User: What chemical problem does this site on the DUF4440 domain-containing protein from Bacilli pose for an antibody Fv?

Target: MKPENRESGQFIEVLHPDFKEFGMSGKVYDRSDFECIELHVAEYEISDFQVEHLAEDCRLCTYTLIDHTRHIKTNRTSIWKMHEGDWKLLFHQGTVKQDPY

Starting Fv: VH: QVQLVESGGGVVRPGRSLRLSCAASGFTLSYHEMNWVRQAPGKGLEWVAYINDGGSNKYYRDSVKGRFTISRDDSKNTLYLQMNSLRTEDTAVYYCARITFVELLPGMFYGVMDVWGLGTTVTVSS VL: DIVMTQSPLSLSVTPGEPASISCRSSQSLKDEKHFGLLDWYLQKPGHSPQLLIYLISKRYSGVPDRFSGSGSGTEYTLKISRVEAEDVGVYYCMQGAQLPPTFGQGTKLEIK

A model of the two together, with the target as the first chain:
């Protein structure tokens, strides 16, 4: 196994064991899909970031992400849950906005 | 073409002030966080200051806190470094560098200094 | 502050031969809250620095595949599989895991 694969996977510890993402195309991803991911540098802008306390061990984050390099605007949803003493990312979804950006 | 060009360097005596400018072209500065990095003659690179993309968060190396102020004017696509109470140890070439991001995990971003300016020389001597 | 220590500080290489540059941090750079782990920069003679490798092992756009990075914890390595004349300059590692970001002292690569 190449060192870069191991090192790219080191951030996977932030993902909850039951992590799930619904991608923009409707494809479903789980934790294993992020062990060796292709990384893309882009000009990102985050707006309208909000956090809601769903429970003591659960947070809902919503925000808009503008990718100025690829010209894609998405609404993003993240659910964070406490797992074994650490906050883990449980769920993420990005939905393409049709509005001009 | 993406480019950063610094200006405002010069030779000054200790205790004086200089204002550095960093003009961006070929990209929109307001999409980027920015750093100033300096290099003393014959020495390595040293981070000086950071400003986020809204200008609400700024950080400085300890040796310049209270003397240097980083700022931005996104309408002019320009980054600034106001340097007051200059000391001989501030002598260096000053670079601005833009920060660009990669999404490591959903909603988690990693910043890199992917474009550096040409540098402007500041010499502080009596 | 995290101290980054590079070795060697100077390196002479025959064209076509490999080169290896080490970077050691005074503390582990593995921290999930800080996304600027370790990057490599090249400063060619008379030029400003340029990004070479980011996130330990990822080549920046346009960087030849003869450059590779590796490492974890406190030990990091940049390798050039076959050195070319255009690779001359000073190589810097940089940690962005903690404020302030800090650079190694630099490794000067020369052609024999």
């Amino acid at each position: 196994m190449k060192p870069e694969n191991r090192e790219s996977g080191q951030f996977i510890e932030v993902l909850h064991p039951d992590f799930k993402e619904f991608g923009m195309s409707g494809k479903v991803y789980d934790r294993s899909d992020f062990e060796c991911i292709e990384l893309h540098v882009a000009e990102y802008e985050i707006s309208d970031f909000q956090v809601e306390h769903l429970a003591e061990d659960c947070r809902l984050c919503t925000y808009t992400l503008i990718d100025h390099t690829r010209h894609i605007k998405t609404n993003r949803t993240s659910i964070w849950k406490m797992h074994e003493g650490d906050w883990k990312l449980l769920f993420h979804q990005g939905t393409v906005k049709q509005d001009p950006y | 073409q993406v480019q950063l060009v610094e200006s405002g360097g010069g030779v000054v005596r200790p205790g004086r002030s200089l204002r550095l400018s960093c003009a961006a072209s070929g990209f929109t500065l307001s999409y980027h966080e920015m750093n100033w990095v300096r290099q003393a003659p014959g020495k390595g690179l040293e981070w000086v200051a950071y400003i986020n993309d809204g200008g609400s968060n700024k950080y400085y190396r300890d040796s310049v806190k209270g003397r240097f102020t980083i700022s931005r004017d996104d309408s002019k696509n320009t980054l600034y470094l106001q340097m007051n109470s200059l000391r001989t140890e501030d002598t260096a070439v000053y670079y601005c560098a833009r920060i660009t991001f990669v999404e490591l995990l959903p909603g988690m971003f990693y910043g890199v200094m992917d474009v550096w300016g040409l540098g402007t020389t500041v010499t502080v001597s009596s | 502050d995290i101290v980054m220590t590079q070795s060697p500080l100077s390196l002479s290489v025959t064209p076509g031969e490999p080169a290896s540059i080490s970077c050691r941090s005074s503390q582990s750079l593995k921290d999930e809250k800080h996304f600027g782990l370790l990057d490599w920069y090249l400063q060619k003679p008379g030029h400003s620095p340029q990004l070479l490798i980011y996130l330990i092992s990822k080549r920046y756009s346009g960087v030849p595949d003869r450059f590779s990075g590796s490492g974890s914890g406190t030990e990091y390595t940049l390798k050039i599989s076959r050195v070319e004349a255009e690779d001359v300059g000073v190589y810097y590692c940089m940690q962005g895991a903690q404020l302030p970001p800090t650079f190694g002292q630099g490794t000067k690569l020369e052609i024999k």

Model: The site mixes oily side chains, such as target F11, F34 and L39, with charged ones, such as E43, E45 and R76. A binder has to cover the former without leaving the latter stripped of both water and partners. None of these binders has been made or assayed; all structures and binding effects are predictions. Numbering is sequential along each chain, and binder residues are marked heavy or light.

User: Estimate whether heavy L104F, in CDR-H3, improves, impairs or maintains binding.

Model: It is predicted to improve binding greatly, and this variant becomes the current lead. Leucine and phenylalanine both rest against target F11 and L39. The ring may fill that space better, but heavy R98 loses its salt bridge to target E43 and light Y54 leaves target V41, so the contacts don't explain a gain this large.

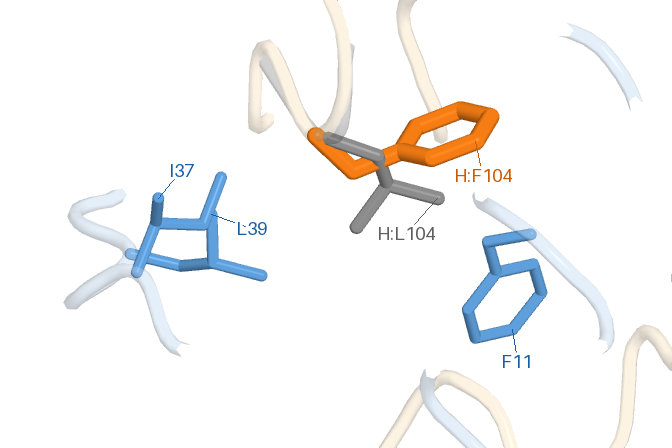
Heavy L104F near target F11, I37 and L39, with the old side chain gray, the new one orange and target residues blue. These views use one predicted model apiece and draw its polar contacts as dashes; a bond that most other predictions lack is treated as absent in the text.

User: Tell me whether heavy S30R, in CDR-H1, together with heavy F104L improves affinity.

Model: No, predicted affinity drops sharply. In the current lead, heavy S30 has no lasting target contact and heavy F104 meets target F11 and L39; the variant cannot be placed reliably. Undoing the previous replacement could account for the loss, leaving the arginine's effect unknown.

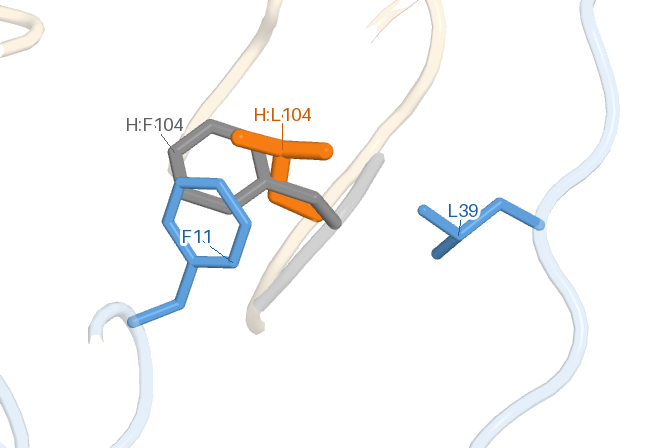
Heavy F104L beside target F11 and L39.

User: Say what heavy T100I and P106M, both in CDR-H3, do to the interaction.

Model: They loosen the modelled interaction severely, leaving no trustworthy bound structure. In the current lead, heavy T100 lies against target V41 and A42, while heavy P106 nestles among target F19, E21, F34 and H92. Proline may brace the loop in a shape that methionine cannot hold, but neither replacement is isolated.

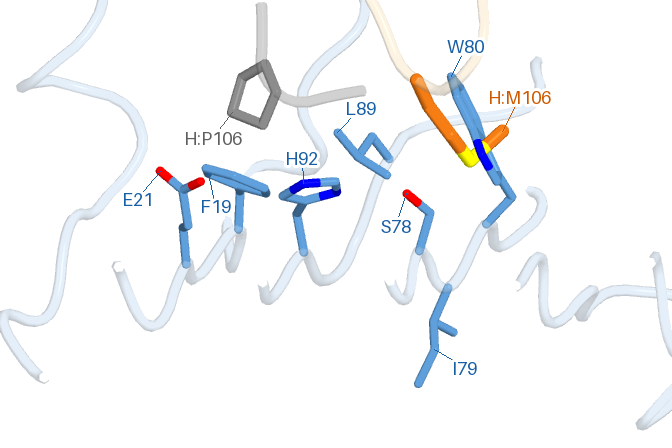
Heavy P106M, overlaid on the lead's pose, among target F19, E21, W80 and H92.

User: Does heavy H32R with heavy T100W favor binding or disfavor it?

Model: The pair strongly disfavors it in the prediction. Heavy H32, in CDR-H1, hydrogen-bonds to target E43, and heavy T100 sits by target V41 and A42. The variant's geometry is uncertain. Arginine could pair with glutamate in principle, but either larger side chain may crowd this loop.

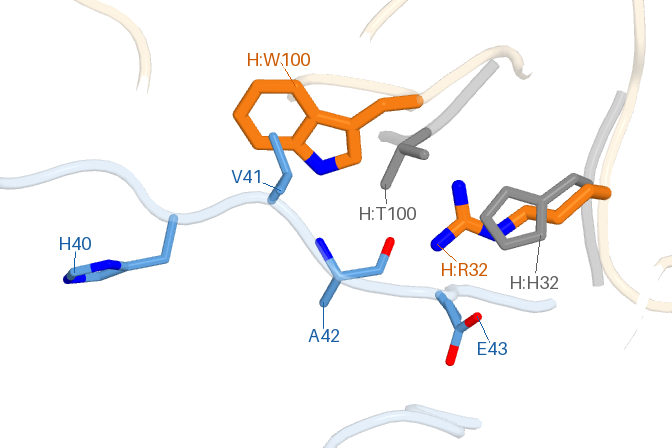
Heavy T100W and H32R, overlaid on the lead's pose, along target H40, V41, A42 and E43.

User: If the binder carried heavy T100S and light K58N, would binding get stronger?

Model: Yes, it is expected to get stronger, and both replacements join the current lead. Serine only grazes target V41 and A42, where threonine packed, while light N58 in CDR-L2 keeps lysine's contact with target L39. The binder resettles: heavy V112 and light Y54 take up target V41 as heavy V102 leaves it. Heavy Y31 comes off target E43, and heavy D53 approaches target E45, a like charge. The new seating may be what helps, though neither replacement can be credited alone.

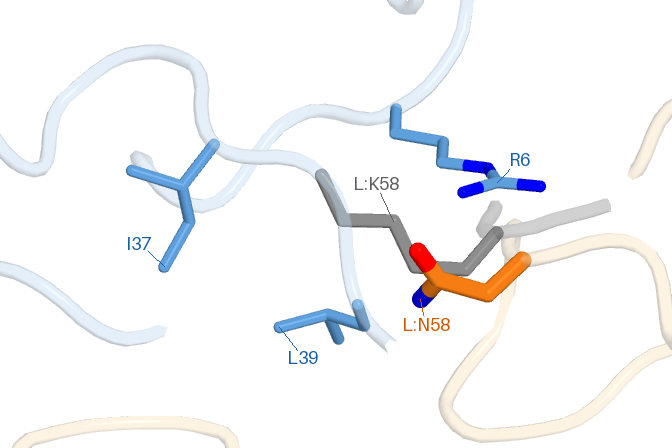
Light K58N near target R6, I37 and L39.

User: Estimate the effect on binding of heavy Y31W with heavy D53N.

Model: Binding is predicted to improve, and the current lead takes on both. Tryptophan in CDR-H1 keeps tyrosine's contact with target H68 and also covers E43. Asparagine in CDR-H2 makes no persistent contact, but removes the negative charge beside target E45. Broader packing, less repulsion or both could be responsible. Light F35 meanwhile slips off target F11.

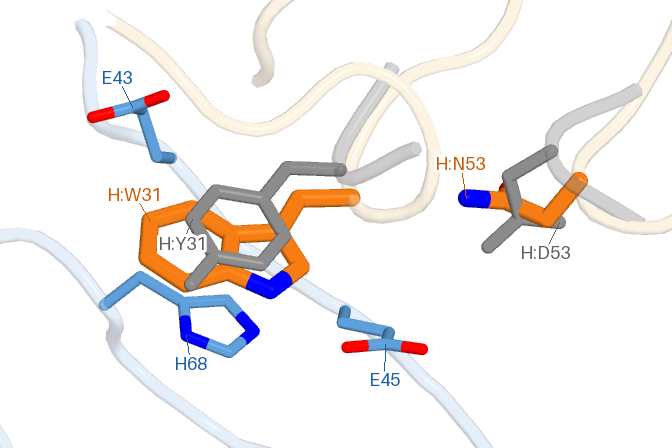
Heavy Y31W and D53N with target E43, E45 and H68.

User: Can you tell me whether light G36R, in CDR-L1, improves affinity?

Model: No, computed affinity is steady, so the current lead stands. The binder moves, but neither glycine nor arginine engages the target consistently, and the added charge apparently finds no partner.

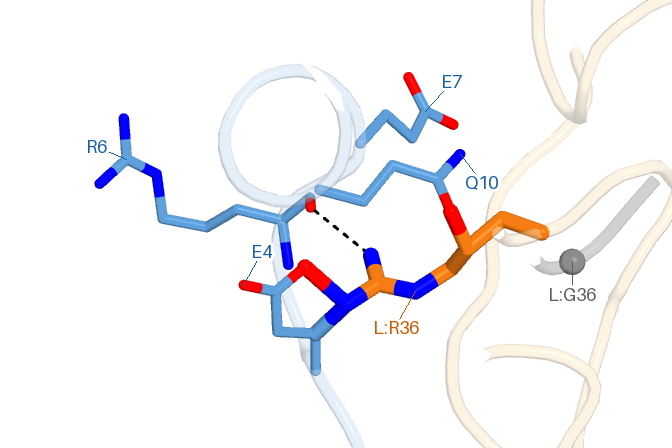
Light G36R with target E4, R6, E7 and Q10.

User: Say what heavy Y110L, in CDR-H3, does to the interaction.

Model: It greatly loosens the predicted interaction. Neither residue holds a target contact, yet the binder shifts. Heavy R98 loses its salt bridge to target E43, present in the current lead, and heavy F101 loses both its backbone hydrogen bond to target A42 and its packing against Y44. New contacts, including a hydrogen bond from heavy N53 to target E45, do not appear to compensate. The tyrosine probably supports the loop's shape.

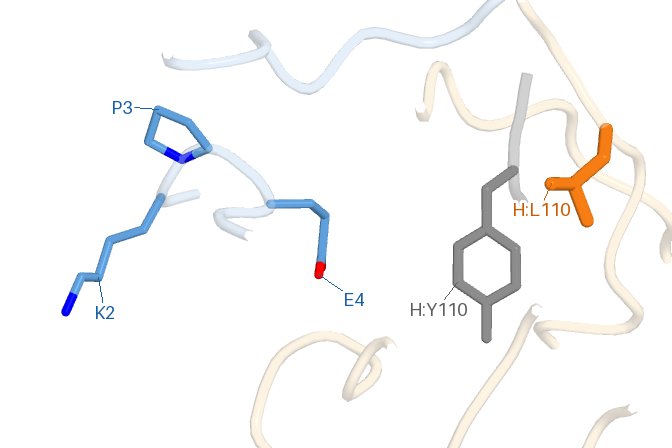
Heavy Y110L with target K2, P3 and E4.

User: Does light L37H, in CDR-L1, favor binding or disfavor it?

Model: Neither, the prediction suggests, and it is not kept. Leucine only brushes target N5, and histidine makes no stable contact. The binder adjusts so that light F35 reaches target F11, without evident benefit.

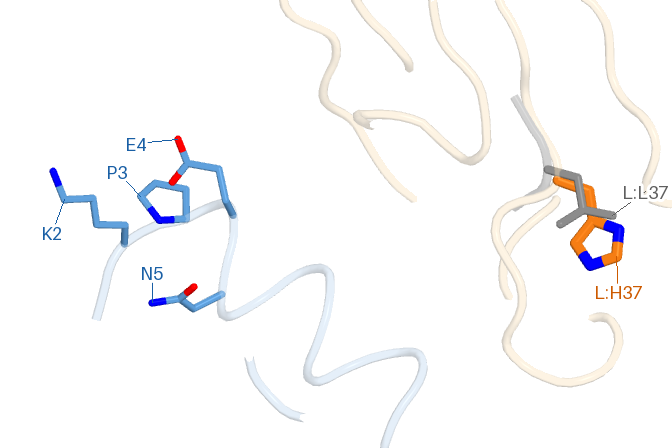
Light L37H near target K2, P3, E4 and N5.

User: With light K30V, in the same loop, would binding get stronger?

Model: No, modelled binding stays about the same, and the current lead is unchanged. Neither lysine nor valine settles against the target, so there seems little to gain or lose.

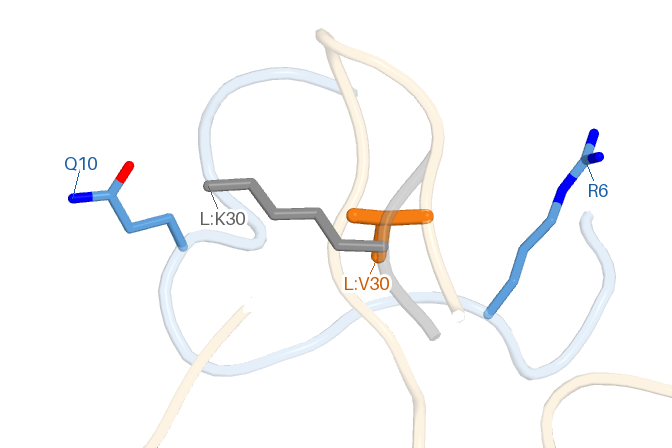
Light K30V with target R6 and Q10.

User: Estimate whether light Y54E, in the framework, improves, impairs or maintains binding.

Model: It is predicted to impair binding severely. The tyrosine hydrogen-bonds to the backbone of target L39 and lies across L39 and V41. With glutamate, no dependable complex emerges. It presumably forfeits the ring's packing and sets a charge against oily side chains.

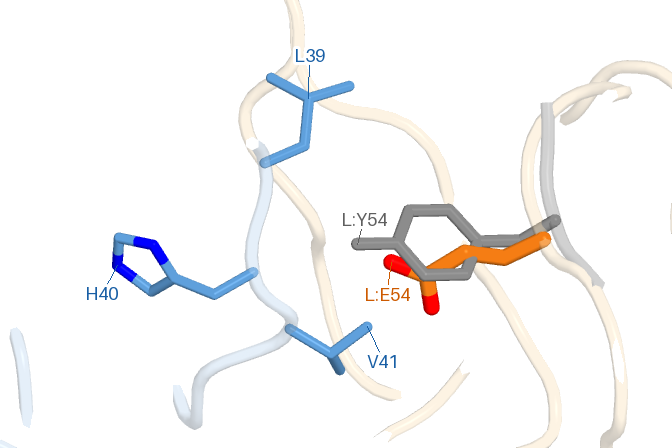
Light Y54E, overlaid on the lead's pose, beside target L39, H40 and V41.

User: Tell me whether heavy S30Y improves affinity.

Model: No, predicted affinity drops. Serine and tyrosine both just skim target E45, and light F35 gains contact with target F11. These contacts don't explain the loss.

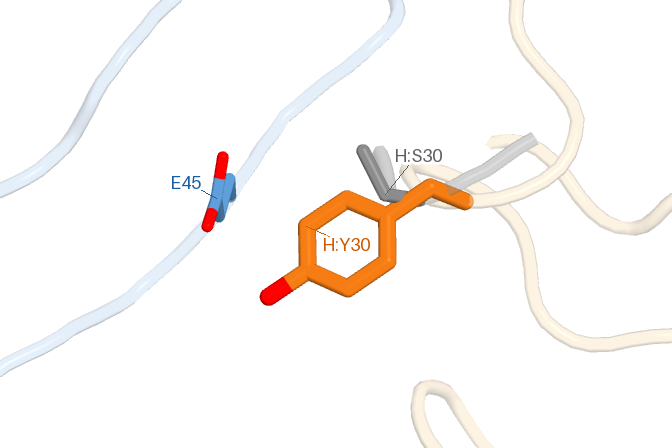
Heavy S30Y beside target E45.

User: What do heavy V102S and P106S, in CDR-H3, do to the interaction?

Model: They loosen the computed interaction drastically, and the variant has no clear binding geometry. In the current lead, valine rests on target L39 and H40, and proline occupies the largely aromatic pocket around target F19, F34 and H92. Small polar serines probably cover these surfaces poorly, though their effects cannot be separated.

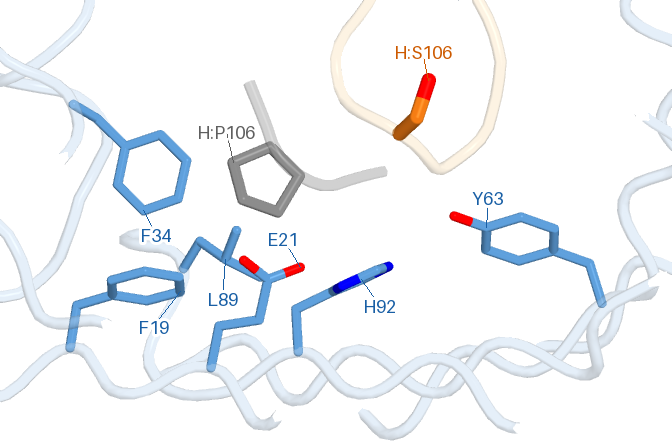
Heavy P106S, overlaid on the lead's pose, among target F19, E21, F34 and H92.

User: Does heavy F109I, in CDR-H3, favor binding or disfavor it?

Model: It strongly disfavors predicted binding. Phenylalanine spans target Y44, I46, Y63 and L65, all on strands, whereas isoleucine reaches only I46. The binder also shifts, and heavy M108 loses target L89. A shorter, branched side chain seems unable to cover this broad hydrophobic patch.

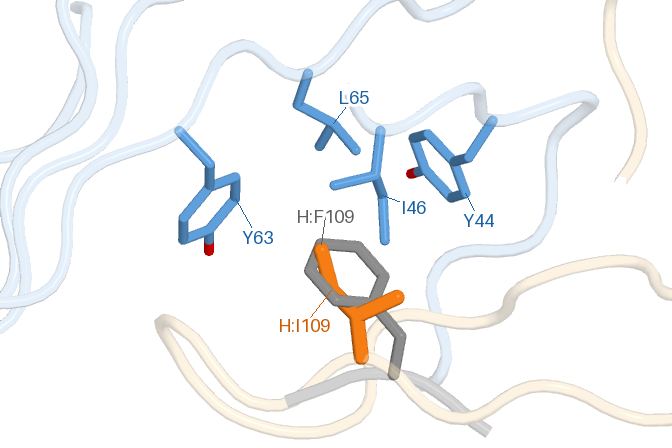
Heavy F109I with target Y44, I46, Y63 and L65.

User: If the current lead carried heavy F104L alone, would binding get stronger?

Model: No, it is expected to stay about the same, so phenylalanine remains. Leucine still meets target F11 and L39. As the binder repositions, heavy V102 gains target V41, while heavy M108 loses target L89 and light Y54 stops packing against target L39. Phenylalanine's large earlier advantage evidently depends on the surrounding sequence.

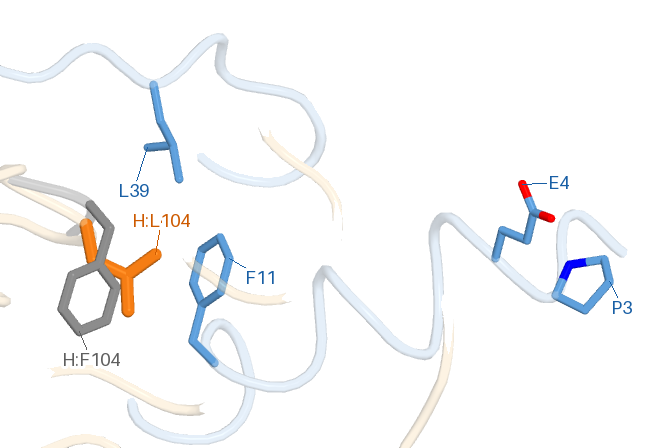
Heavy F104L with target P3, E4, F11 and L39.

User: Estimate how heavy F109L affects binding.

Model: It impairs modelled binding. In a shifted complex, leucine keeps target Y44 and I46 but misses Y63 and L65. The loss is milder than with isoleucine, consistent with coverage of this patch being what matters.

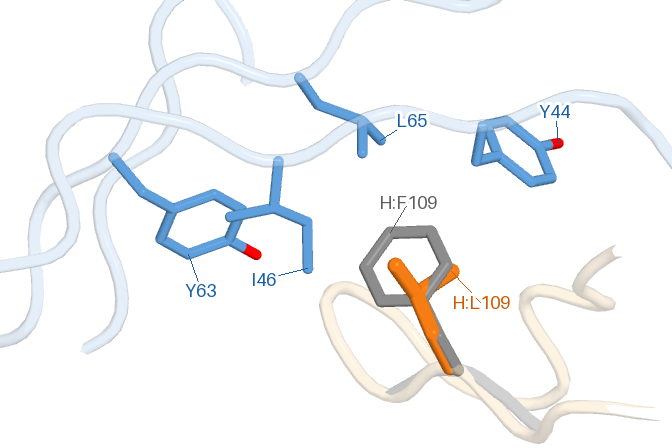
Heavy F109L with target Y44, I46, Y63 and L65.

User: Can you tell me whether heavy V102N with light G36D improves affinity?

Model: No, predicted affinity falls steeply, and the bound arrangement is unresolved. In the current lead, heavy V102 touches target L39 and H40, while light G36 has no regular partner. A polar amide may suit that spot poorly, but the aspartate could also contribute.

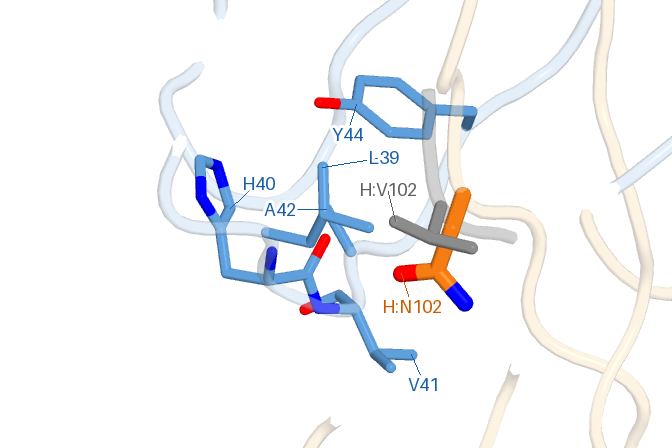
Heavy V102N, overlaid on the lead's pose, near target L39, H40, V41 and Y44.

User: Say what heavy F104L with light L37G does to the interaction.

Model: The pair loosens the predicted interaction. Heavy L104 keeps target L39 but loses F11, and glycine gives up a faint contact with target N5. The binder moves, forming some contacts but separating heavy P106 from target F19 and heavy M108 from target L89. Since heavy F104L alone is neutral in this lead, the glycine or the combination is the likely cause.

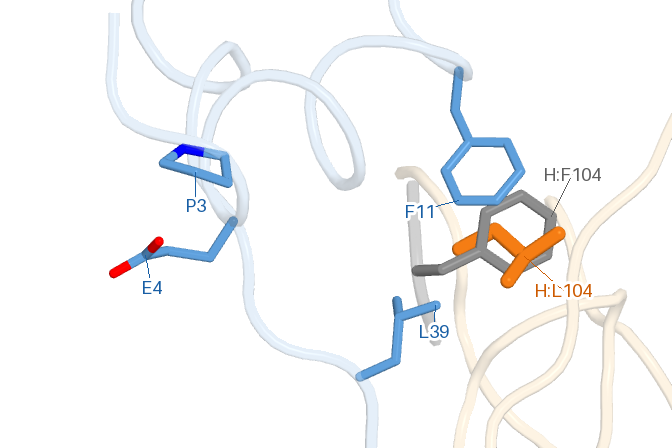
Heavy F104L near target P3, E4, F11 and L39.

User: Which design ranks best overall?

Model: The one carrying heavy Y31W, D53N, T100S and L104F with light K58N. It is predicted to bind far better than the start, and its interface is modelled with confidence.

Sequence: VH: QVQLVESGGGVVRPGRSLRLSCAASGFTLSWHEMNWVRQAPGKGLEWVAYINNGGSNKYYRDSVKGRFTISRDDSKNTLYLQMNSLRTEDTAVYYCARISFVEFLPGMFYGVMDVWGLGTTVTVSS VL: DIVMTQSPLSLSVTPGEPASISCRSSQSLKDEKHFGLLDWYLQKPGHSPQLLIYLISNRYSGVPDRFSGSGSGTEYTLKISRVEAEDVGVYYCMQGAQLPPTFGQGTKLEIK

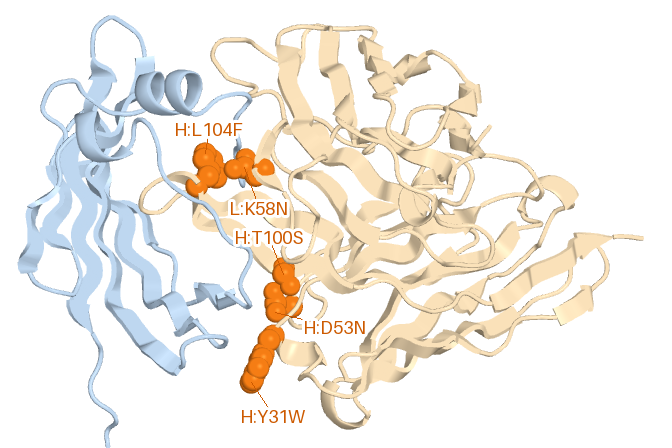
The whole final complex, with the target pale blue, the binder pale orange and side chains that differ from the start as orange spheres.

User: What does this target want from a binder?

Model: The predictions favor a largely hydrophobic CDR-H3. Heavy F109 supplies an aromatic ring across target Y44, I46, Y63 and L65, heavy P106 fits by target F19 and F34, and heavy V102 covers target L39. Heavy position 104 suits phenylalanine against target F11 and L39, though leucine can serve in some contexts. Heavy L105 and M108 extend the oily surface but are never varied.

Polar contacts surround this core: heavy R98 and E103 form salt bridges with target E43 and R76 respectively, and heavy F101 bonds backbone to backbone with target A42. The predictions also favor tyrosine at light 54, against target L39 and V41, and at heavy 110, apparently for loop support. Heavy W31 with a neutral heavy N53 is favored as a pair, as is a small heavy S100 with light N58.

They argue against smaller aliphatic residues at heavy 109, glutamate at light 54 and tyrosine at heavy 30. Bulk at heavy 32 or 100, polar residues at heavy 102 and loss of heavy P106 also look unfavorable, although that evidence comes only from paired replacements.